User: My target is human MGME1: VPQNWFPIFNPERSDKPNASDPSVPLKIPLQRNVIPSVTRVLQQTMTKQQVFLLERWKQRMILELGEDGFKEYTSNVFLQGKRFHEALESILSPQETLKERDENLLKSGYIESVQHILKDVSGVRALESAVQHETLNYIGLLDCVAEYQGKLCVIDWKTSEKPKPFIQSTFDNPLQVVAYMGAMNHDTNYSFQVQCGLIVVAYKDGSPAHPHFMDAELCSQYWTKWLLRLEEYTEKKKNQ

My starting minibinder is: SPLEELLKEIEYLLKIVEWLLKEAEELYKKGDPEYALFLARMALDLAEEAARLAEETGNPELIRRAKELIERAKELIEEIERALKK

Here is the predicted structure of the unmutated complex.
Amino acid sequence: VPQNWFPIFNPERSDKPNASDPSVPLKIPLQRNVIPSVTRVLQQTMTKQQVFLLERWKQRMILELGEDGFKEYTSNVFLQGKRFHEALESILSPQETLKERDENLLKSGYIESVQHILKDVSGVRALESAVQHETLNYIGLLDCVAEYQGKLCVIDWKTSEKPKPFIQSTFDNPLQVVAYMGAMNHDTNYSFQVQCGLIVVAYKDGSPAHPHFMDAELCSQYWTKWLLRLEEYTEKKKNQ
Amino acid sequence: SPLEELLKEIEYLLKIVEWLLKEAEELYKKGDPEYALFLARMALDLAEEAARLAEETGNPELIRRAKELIERAKELIEEIERALKK
Repeated sequence: VPQNWFPIFNPERSDKPNASDPSVPLKIPLQRNVIPSVTRVLQQTMTKQQVFLLERWKQRMILELGEDGFKEYTSNVFLQGKRFHEALESILSPQETLKERDENLLKSGYIESVQHILKDVSGVRALESAVQHETLNYIGLLDCVAEYQGKLCVIDWKTSEKPKPFIQSTFDNPLQVVAYMGAMNHDTNYSFQVQCGLIVVAYKDGSPAHPHFMDAELCSQYWTKWLLRLEEYTEKKKNQ
Repeated sequence: SPLEELLKEIEYLLKIVEWLLKEAEELYKKGDPEYALFLARMALDLAEEAARLAEETGNPELIRRAKELIERAKELIEEIERALKK
């Protein structure tokens, strides 16, 4: 049990649409500050098993591709992920129009992979929007808040070149989602809350993406694990 | 030596597989069978890799342990898949 427990949900907030809510999804800008991001907390609190598997994968890739080849490969993977998120933001935003560069973003296997998911997504409330937990002192940039099959969710989009999961990113995905959720639910820039999460893993070859829905009870269970990781991070920084 | 380092790597991979299977079983019990399946499939992939590495060493104990973990992972995957079809 974490020593500094804080609730993930805010009983003073509704998860129901408000008729006066803006029709344009929220996009709160991310501001640089000294408090840690969700992804930094998770990256710096990986277990010994996660670190070993990551380093082993890096070593094998370097043996196969060389150091320069590995750097090029990782840059390309990062660029593909960035393009995927940009394309999704464009698709889900009612104000954006296609541009020549945006058209090329829409021509990826990852976008094909998520088409069957996107047809179940509606009521987009936030896109690429910053969240801050002022009490627990962490920040994040959530991908999307929208209804999925009638349930309002924090949605996190992931890319995978293969259907086999990669332990570093896959193992922590639920923690990332609930950390964003907990921050948003207590962030004064937002007037509503979200109690469900959705992780969508899209595939480079266009194979149907895998959705992973998390209801409120499951989100609460993962929230406890997130708080432990945040405590671990805080303790490590005190001893530096 | 290169062989000694490989043997240590295989030993640690087998421990990671055991850890992943335990985590997958816990997720399954908590009511998250889809994510449990993710972890169980990761455990299977690593166990199969450990078996291939163990065969390169010729070490019969490591080969046997890796094959045992492969079967445990397959059984867990089948159980979870059956539950997801309900």

Where do they meet?

Expert: Every structure and outcome here reflects a computed prediction rather than a laboratory measurement. Binder helix 1 lays Tyr12, Leu13 and Ile16 against target Phe52, while helix 2 covers target Thr170, Phe171 and Pro174. Between the helices, binder Asp32 hydrogen-bonds to target His212 and Tyr222. Binder Glu9 and Glu49 form salt bridges with target Arg56, the latter also with Arg60.

User: Is a binder with Tyr12Ile, Trp19Met, Lys30Asn and Met42Trp worth synthesizing for tighter binding?

Expert: No, it is predicted to bind far worse, with no reliable placement. Binder Tyr12 rests on target Phe52, and binder Trp19 and Met42 share target Ile167. Reshaping these side chains together may spoil the fit.

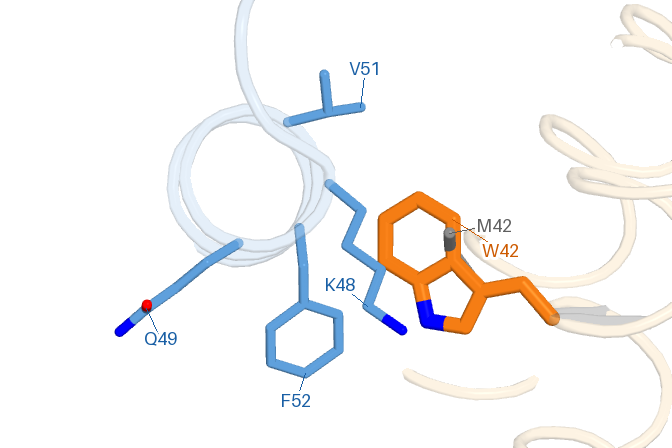
Met42Trp near target Gln49 and Phe52, with the old binder overlaid on the new pose, the old side chain gray, the new orange and target residues blue. The close-ups each come from a single predicted structure, whose polar contacts are dashed; some don't hold up in repeat predictions, and the text doesn't count them.

User: Does it bind better with Glu23Tyr, Tyr35Leu and Phe38Tyr?

Expert: No, predicted binding is far worse. Originally, binder Tyr35 and Phe38 touch target Thr170, while binder Glu23 only grazes target Phe171 and Lys225. No dependable pose emerges to show which replacement matters.

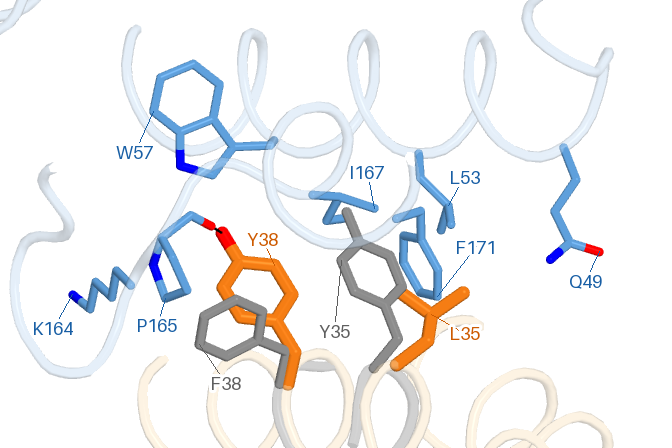
Tyr35Leu and Phe38Tyr, overlaid in the new pose near target Leu53, Pro165 and Phe171.

User: What is the expected effect of Ile16Ala, Tyr35Leu, Phe38Tyr and Leu46Phe?

Expert: They are expected to enhance binding, making this the current lead, on which the next step builds. Binder Phe46 extends beyond target Leu53 to Arg56 and Arg60, whose long side chains can lie against a ring. Binder Tyr38 moves to target Pro165. Binder Ala16 loses target Gln49, and binder Leu35 keeps only target Pro174, giving up a hydrogen bond. The gain belongs to the combination.

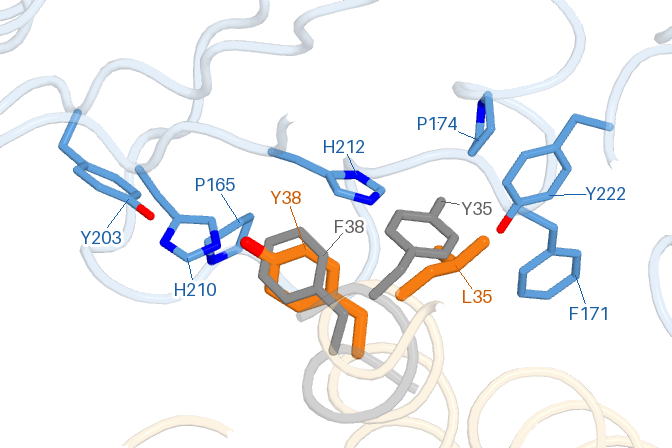
Tyr35Leu and Phe38Tyr beside target Pro165, Phe171 and Pro174.

User: Is adding Tyr12Asp, Ala16Ser and Glu34Trp worth a synthesis?

Expert: Likely not; predicted binding is probably worse. Binder positions 12 and 16 keep their partners, but Trp34 trades target His212 for His210. Binder Leu27 and Asp32 also lose packing against target Tyr222, which may loosen that end.

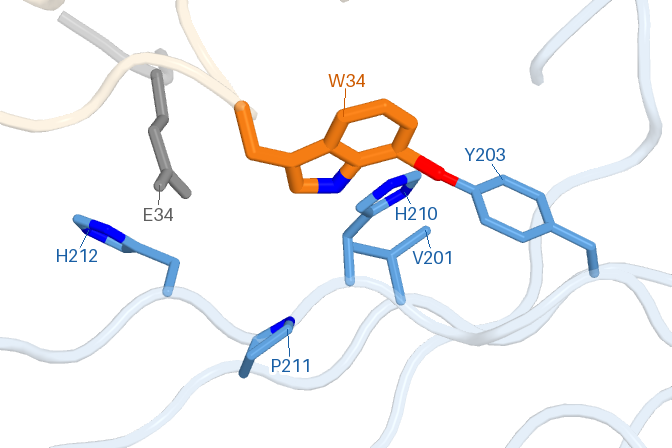
Glu34Trp beside target His210 and His212.

User: Does binding improve with Leu27Ile, Lys30Thr, Leu35Phe and Glu49Gln?

Expert: No, it is modelled as worse. Binder Phe35 adds contacts with target Thr170 and His212, but the pose shifts and binder Ile27 hardly reaches target Tyr222. Neutral binder Gln49 forfeits the salt bridges to target Arg56 and Arg60, a plausible cost.

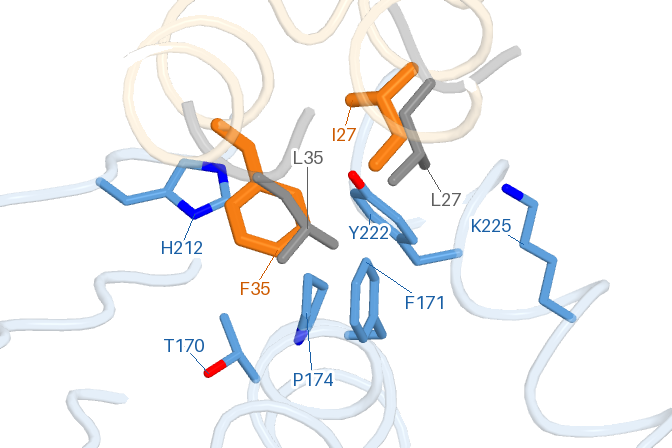
Leu35Phe and Leu27Ile beside target Pro174, His212 and Tyr222.

User: What should I expect from Ala16Val, Glu34Gly, Tyr38Ser, Phe46Trp and Glu49Gln?

Expert: Expect greatly diminished binding, with no settled pose. This step strips side chains that touch target His212 and Pro165, adds bulk beside target Leu53 and neutralizes the acid facing the arginines. Any of these could contribute.

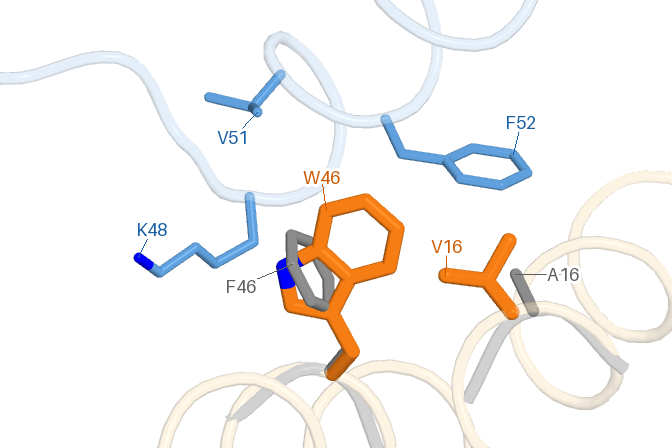
Phe46Trp and Ala16Val, overlaid in the new pose near target Lys48, Val51 and Phe52.

User: Is Glu23Tyr with Lys30Arg worth making?

Expert: No, predicted binding is far worse, and the placement becomes uncertain. In the current lead, binder Glu23 has no steady partner and Lys30 only brushes target Leu218 and Gln221, so lost contacts don't explain it.

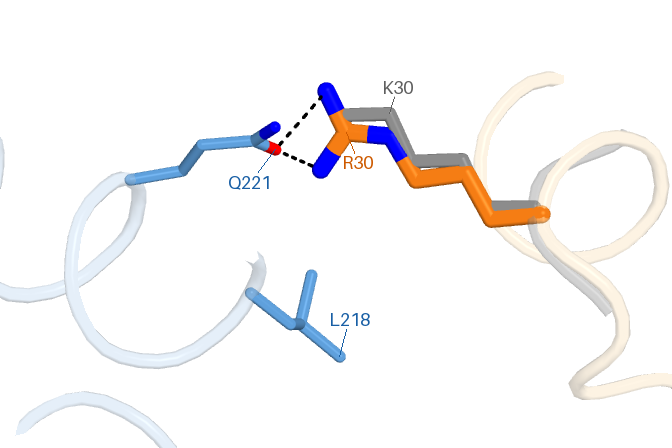
Lys30Arg, overlaid in the new pose near target Leu218 and Gln221.

User: Does Glu23Leu alone bind better?

Expert: No, far worse in the prediction, without a convincing pose. Binder Glu23 therefore matters despite lacking a stable target contact. Perhaps a hydrophobic residue here encourages competing orientations.

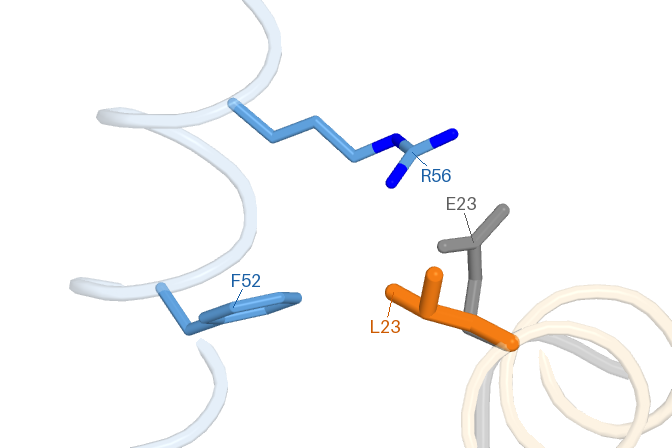
Glu23Leu, overlaid in the new pose near target Phe52 and Arg56.

User: What is the expected effect of Tyr12Asp, Ala16Ser, Glu34Trp, Leu35Phe and Tyr38Phe?

Expert: A slight enhancement is expected, and this becomes the current lead. Binder Phe35 touches target Phe171 as well as Pro174, binder Ser16 exchanges target Phe52 for Gln49, and binder Trp34 stays on target His212. Binder Phe38 makes little contact. The first three replacements were probably unfavorable by themselves, suggesting that the changes at 35 and 38, singly or together, compensate.

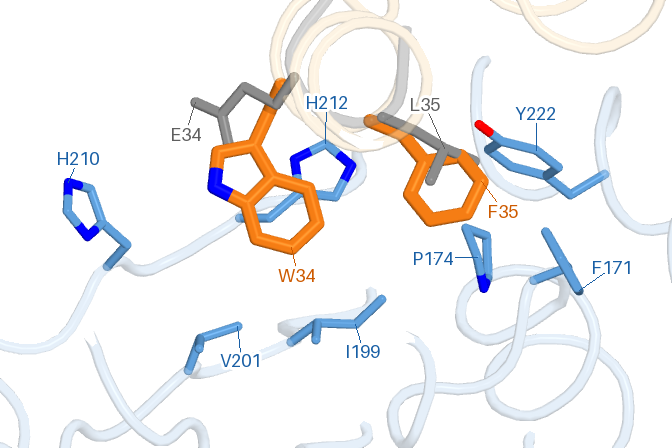
Leu35Phe and Glu34Trp beside target Phe171, Pro174 and His212.

User: Would Phe35Tyr with Arg41Glu be worth synthesizing?

Expert: No, computed binding is far worse, with no trustworthy pose. Binder Phe35 sits against target Phe171 and Pro174, whereas binder Arg41 has no lasting contact. The added hydroxyl and the charge reversal cannot be separated here.

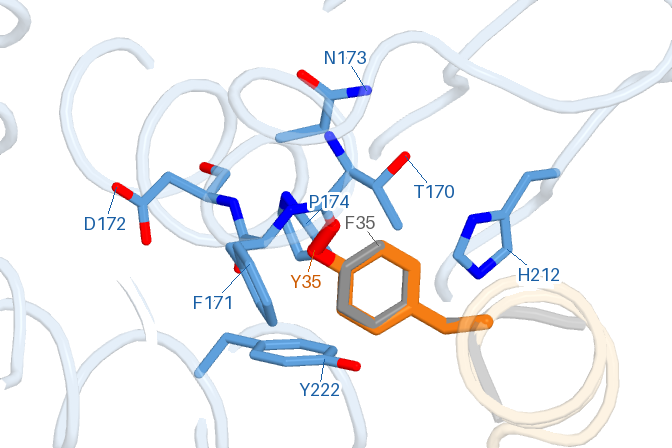
Phe35Tyr beside target Thr170, Phe171 and Pro174.

User: Does it bind better with Asp12Glu and Arg41Gln?

Expert: No, it is predicted to be about the same, so the current lead stays. Either acid at binder position 12 lies against target Phe52, and neither residue at 41 engages the target steadily.

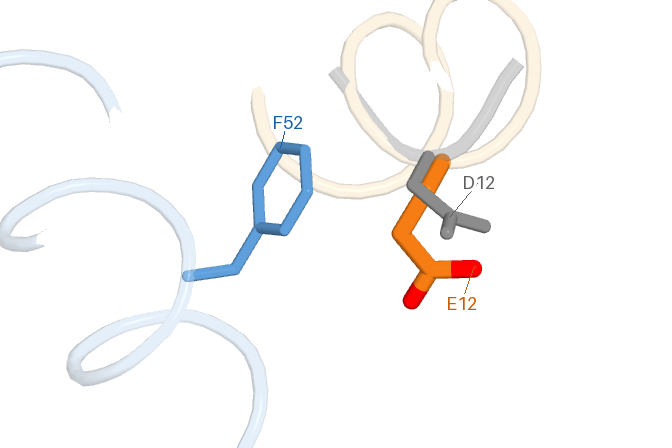
Asp12Glu beside target Phe52.

User: Briefly, what should Glu49Gln do alone?

Expert: It is expected to diminish binding. The salt bridges to target Arg56 and Arg60 disappear, and in a different pose binder Gln49 hydrogen-bonds to target Lys162. Glutamine is nearly glutamate's size, so the missing charge is the likely cause.

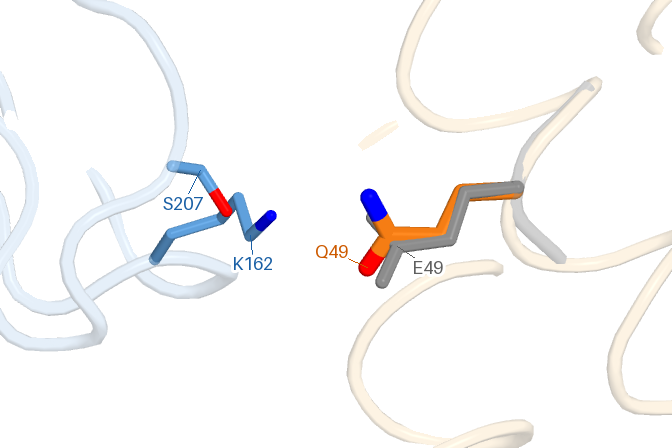
Glu49Gln, overlaid in the new pose near target Lys162 and Ser207.

User: Is Lys30Met worth making?

Expert: Yes, predicted binding is far better, and it becomes the current lead. Where binder Lys30 skims target Gln221, methionine nestles against target Gln221, Tyr222 and Lys225, with a backbone hydrogen bond to Gln221. Binder Glu26 also gains a salt bridge to target Lys225. A flexible, uncharged chain probably suits this patch better than another positive charge.

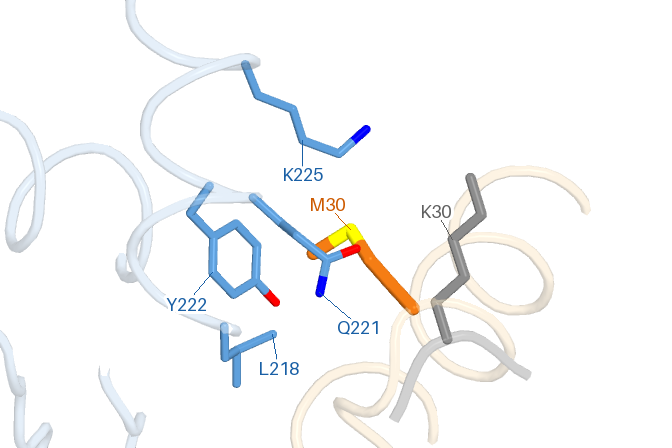
Lys30Met beside target Gln221, Tyr222 and Lys225.

User: Does binding improve with Glu23Met, Met30Lys and Phe35Tyr?

Expert: No, it is modelled as far worse, with no clear docking position. This step removes binder Met30 from the patch around target Tyr222 and again makes binder position 23 hydrophobic. Earlier single replacements make both plausible causes.

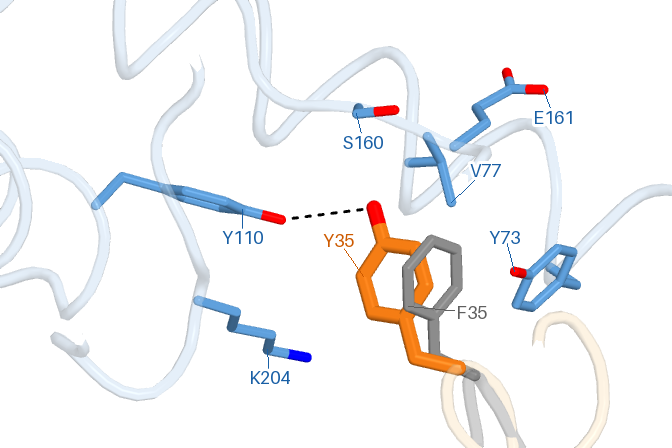
Phe35Tyr, overlaid in the new pose near target Tyr73, Tyr110 and Lys204.

User: What is expected from Glu9Asp, Met30Lys and Phe35Tyr?

Expert: Binding is expected to fall sharply. Binder Asp9 keeps the salt bridge to target Arg56, and binder Tyr35 hydrogen-bonds to the backbone of target Phe171 and Asp172. However, the methionine's packing and binder Glu26's bridge to target Lys225 vanish, which probably accounts for much of the loss.

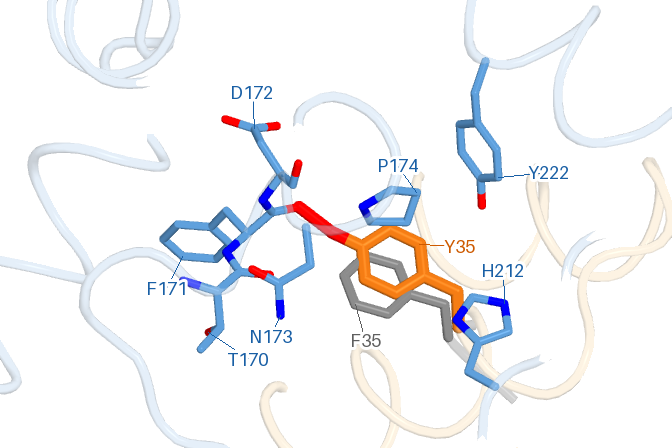
Phe35Tyr beside target Phe171, Asp172 and His212.

User: Is Phe35Tyr with Glu49Asp worth synthesizing?

Expert: Yes, likely so: predicted binding is better, and both carry forward. Binder Tyr35 stays against target Pro174 and hydrogen-bonds to the backbone of target Thr170. The shorter binder Asp49 still bridges target Arg56 and Arg60, although binder Glu9 loses its own bridge. Neither replacement is isolated, but tyrosine is evidently tolerated, so its earlier results probably depend on the accompanying changes.

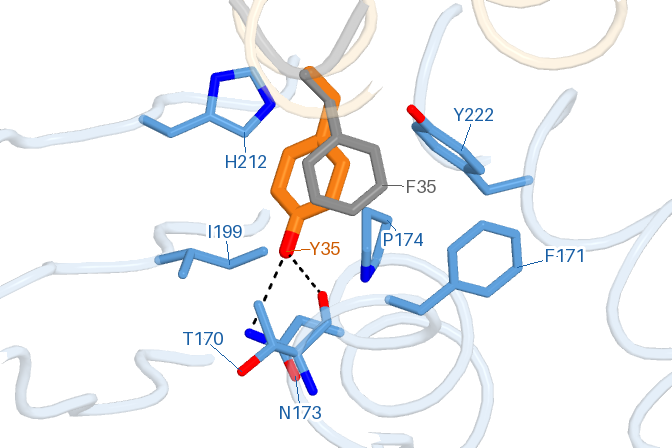
Phe35Tyr beside target Thr170, Pro174 and His212.

User: Which design is best overall, and what does this target want?

Expert: That last design, predicted to bind far better than the start: SPLEELLKEIEDLLKSVEWLLKEAEELYKMGDPWYALFLARMALDFAEDAARLAEETGNPELIRRAKELIERAKELIEEIERALKK

It carries Tyr12Asp, Ile16Ser, Lys30Met, Glu34Trp, Leu46Phe and Glu49Asp; positions 35 and 38 are back to their starting residues.

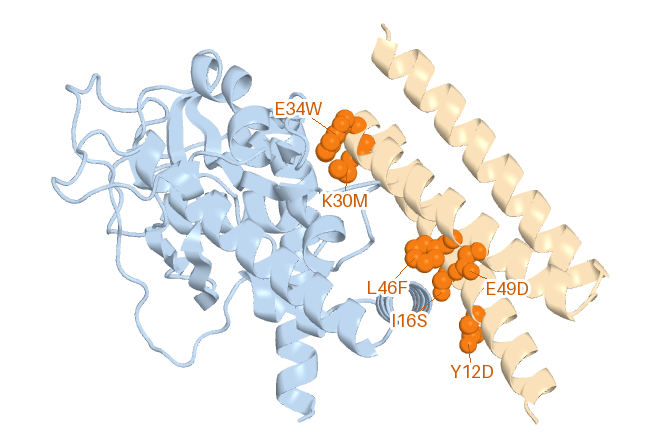
The final complex, with the target pale blue, the binder pale orange and side chains that differ from the start as orange spheres.

Most clearly, the predictions favor methionine at binder position 30, against target Gln221, Tyr222 and Lys225, and an acid at binder position 49, facing target Arg56 and Arg60. With support only from combined replacements, they also favor aromatic binder residues: Phe46 over target Leu53 and the arginines, Tyr35 on target Pro174, and Trp34 against target His210 and His212.

Unchanged binder residues supply further contacts: Leu13 on target Phe52, Trp19 by target Gln49, and Asp32 hydrogen-bonded to target His212 and Tyr222. Binder position 12 accepts either acid.

The predictions argue against restoring lysine at binder position 30, neutralizing position 49, or giving position 23 a hydrophobic or aromatic side chain, even though its glutamate has no steady contact with the target.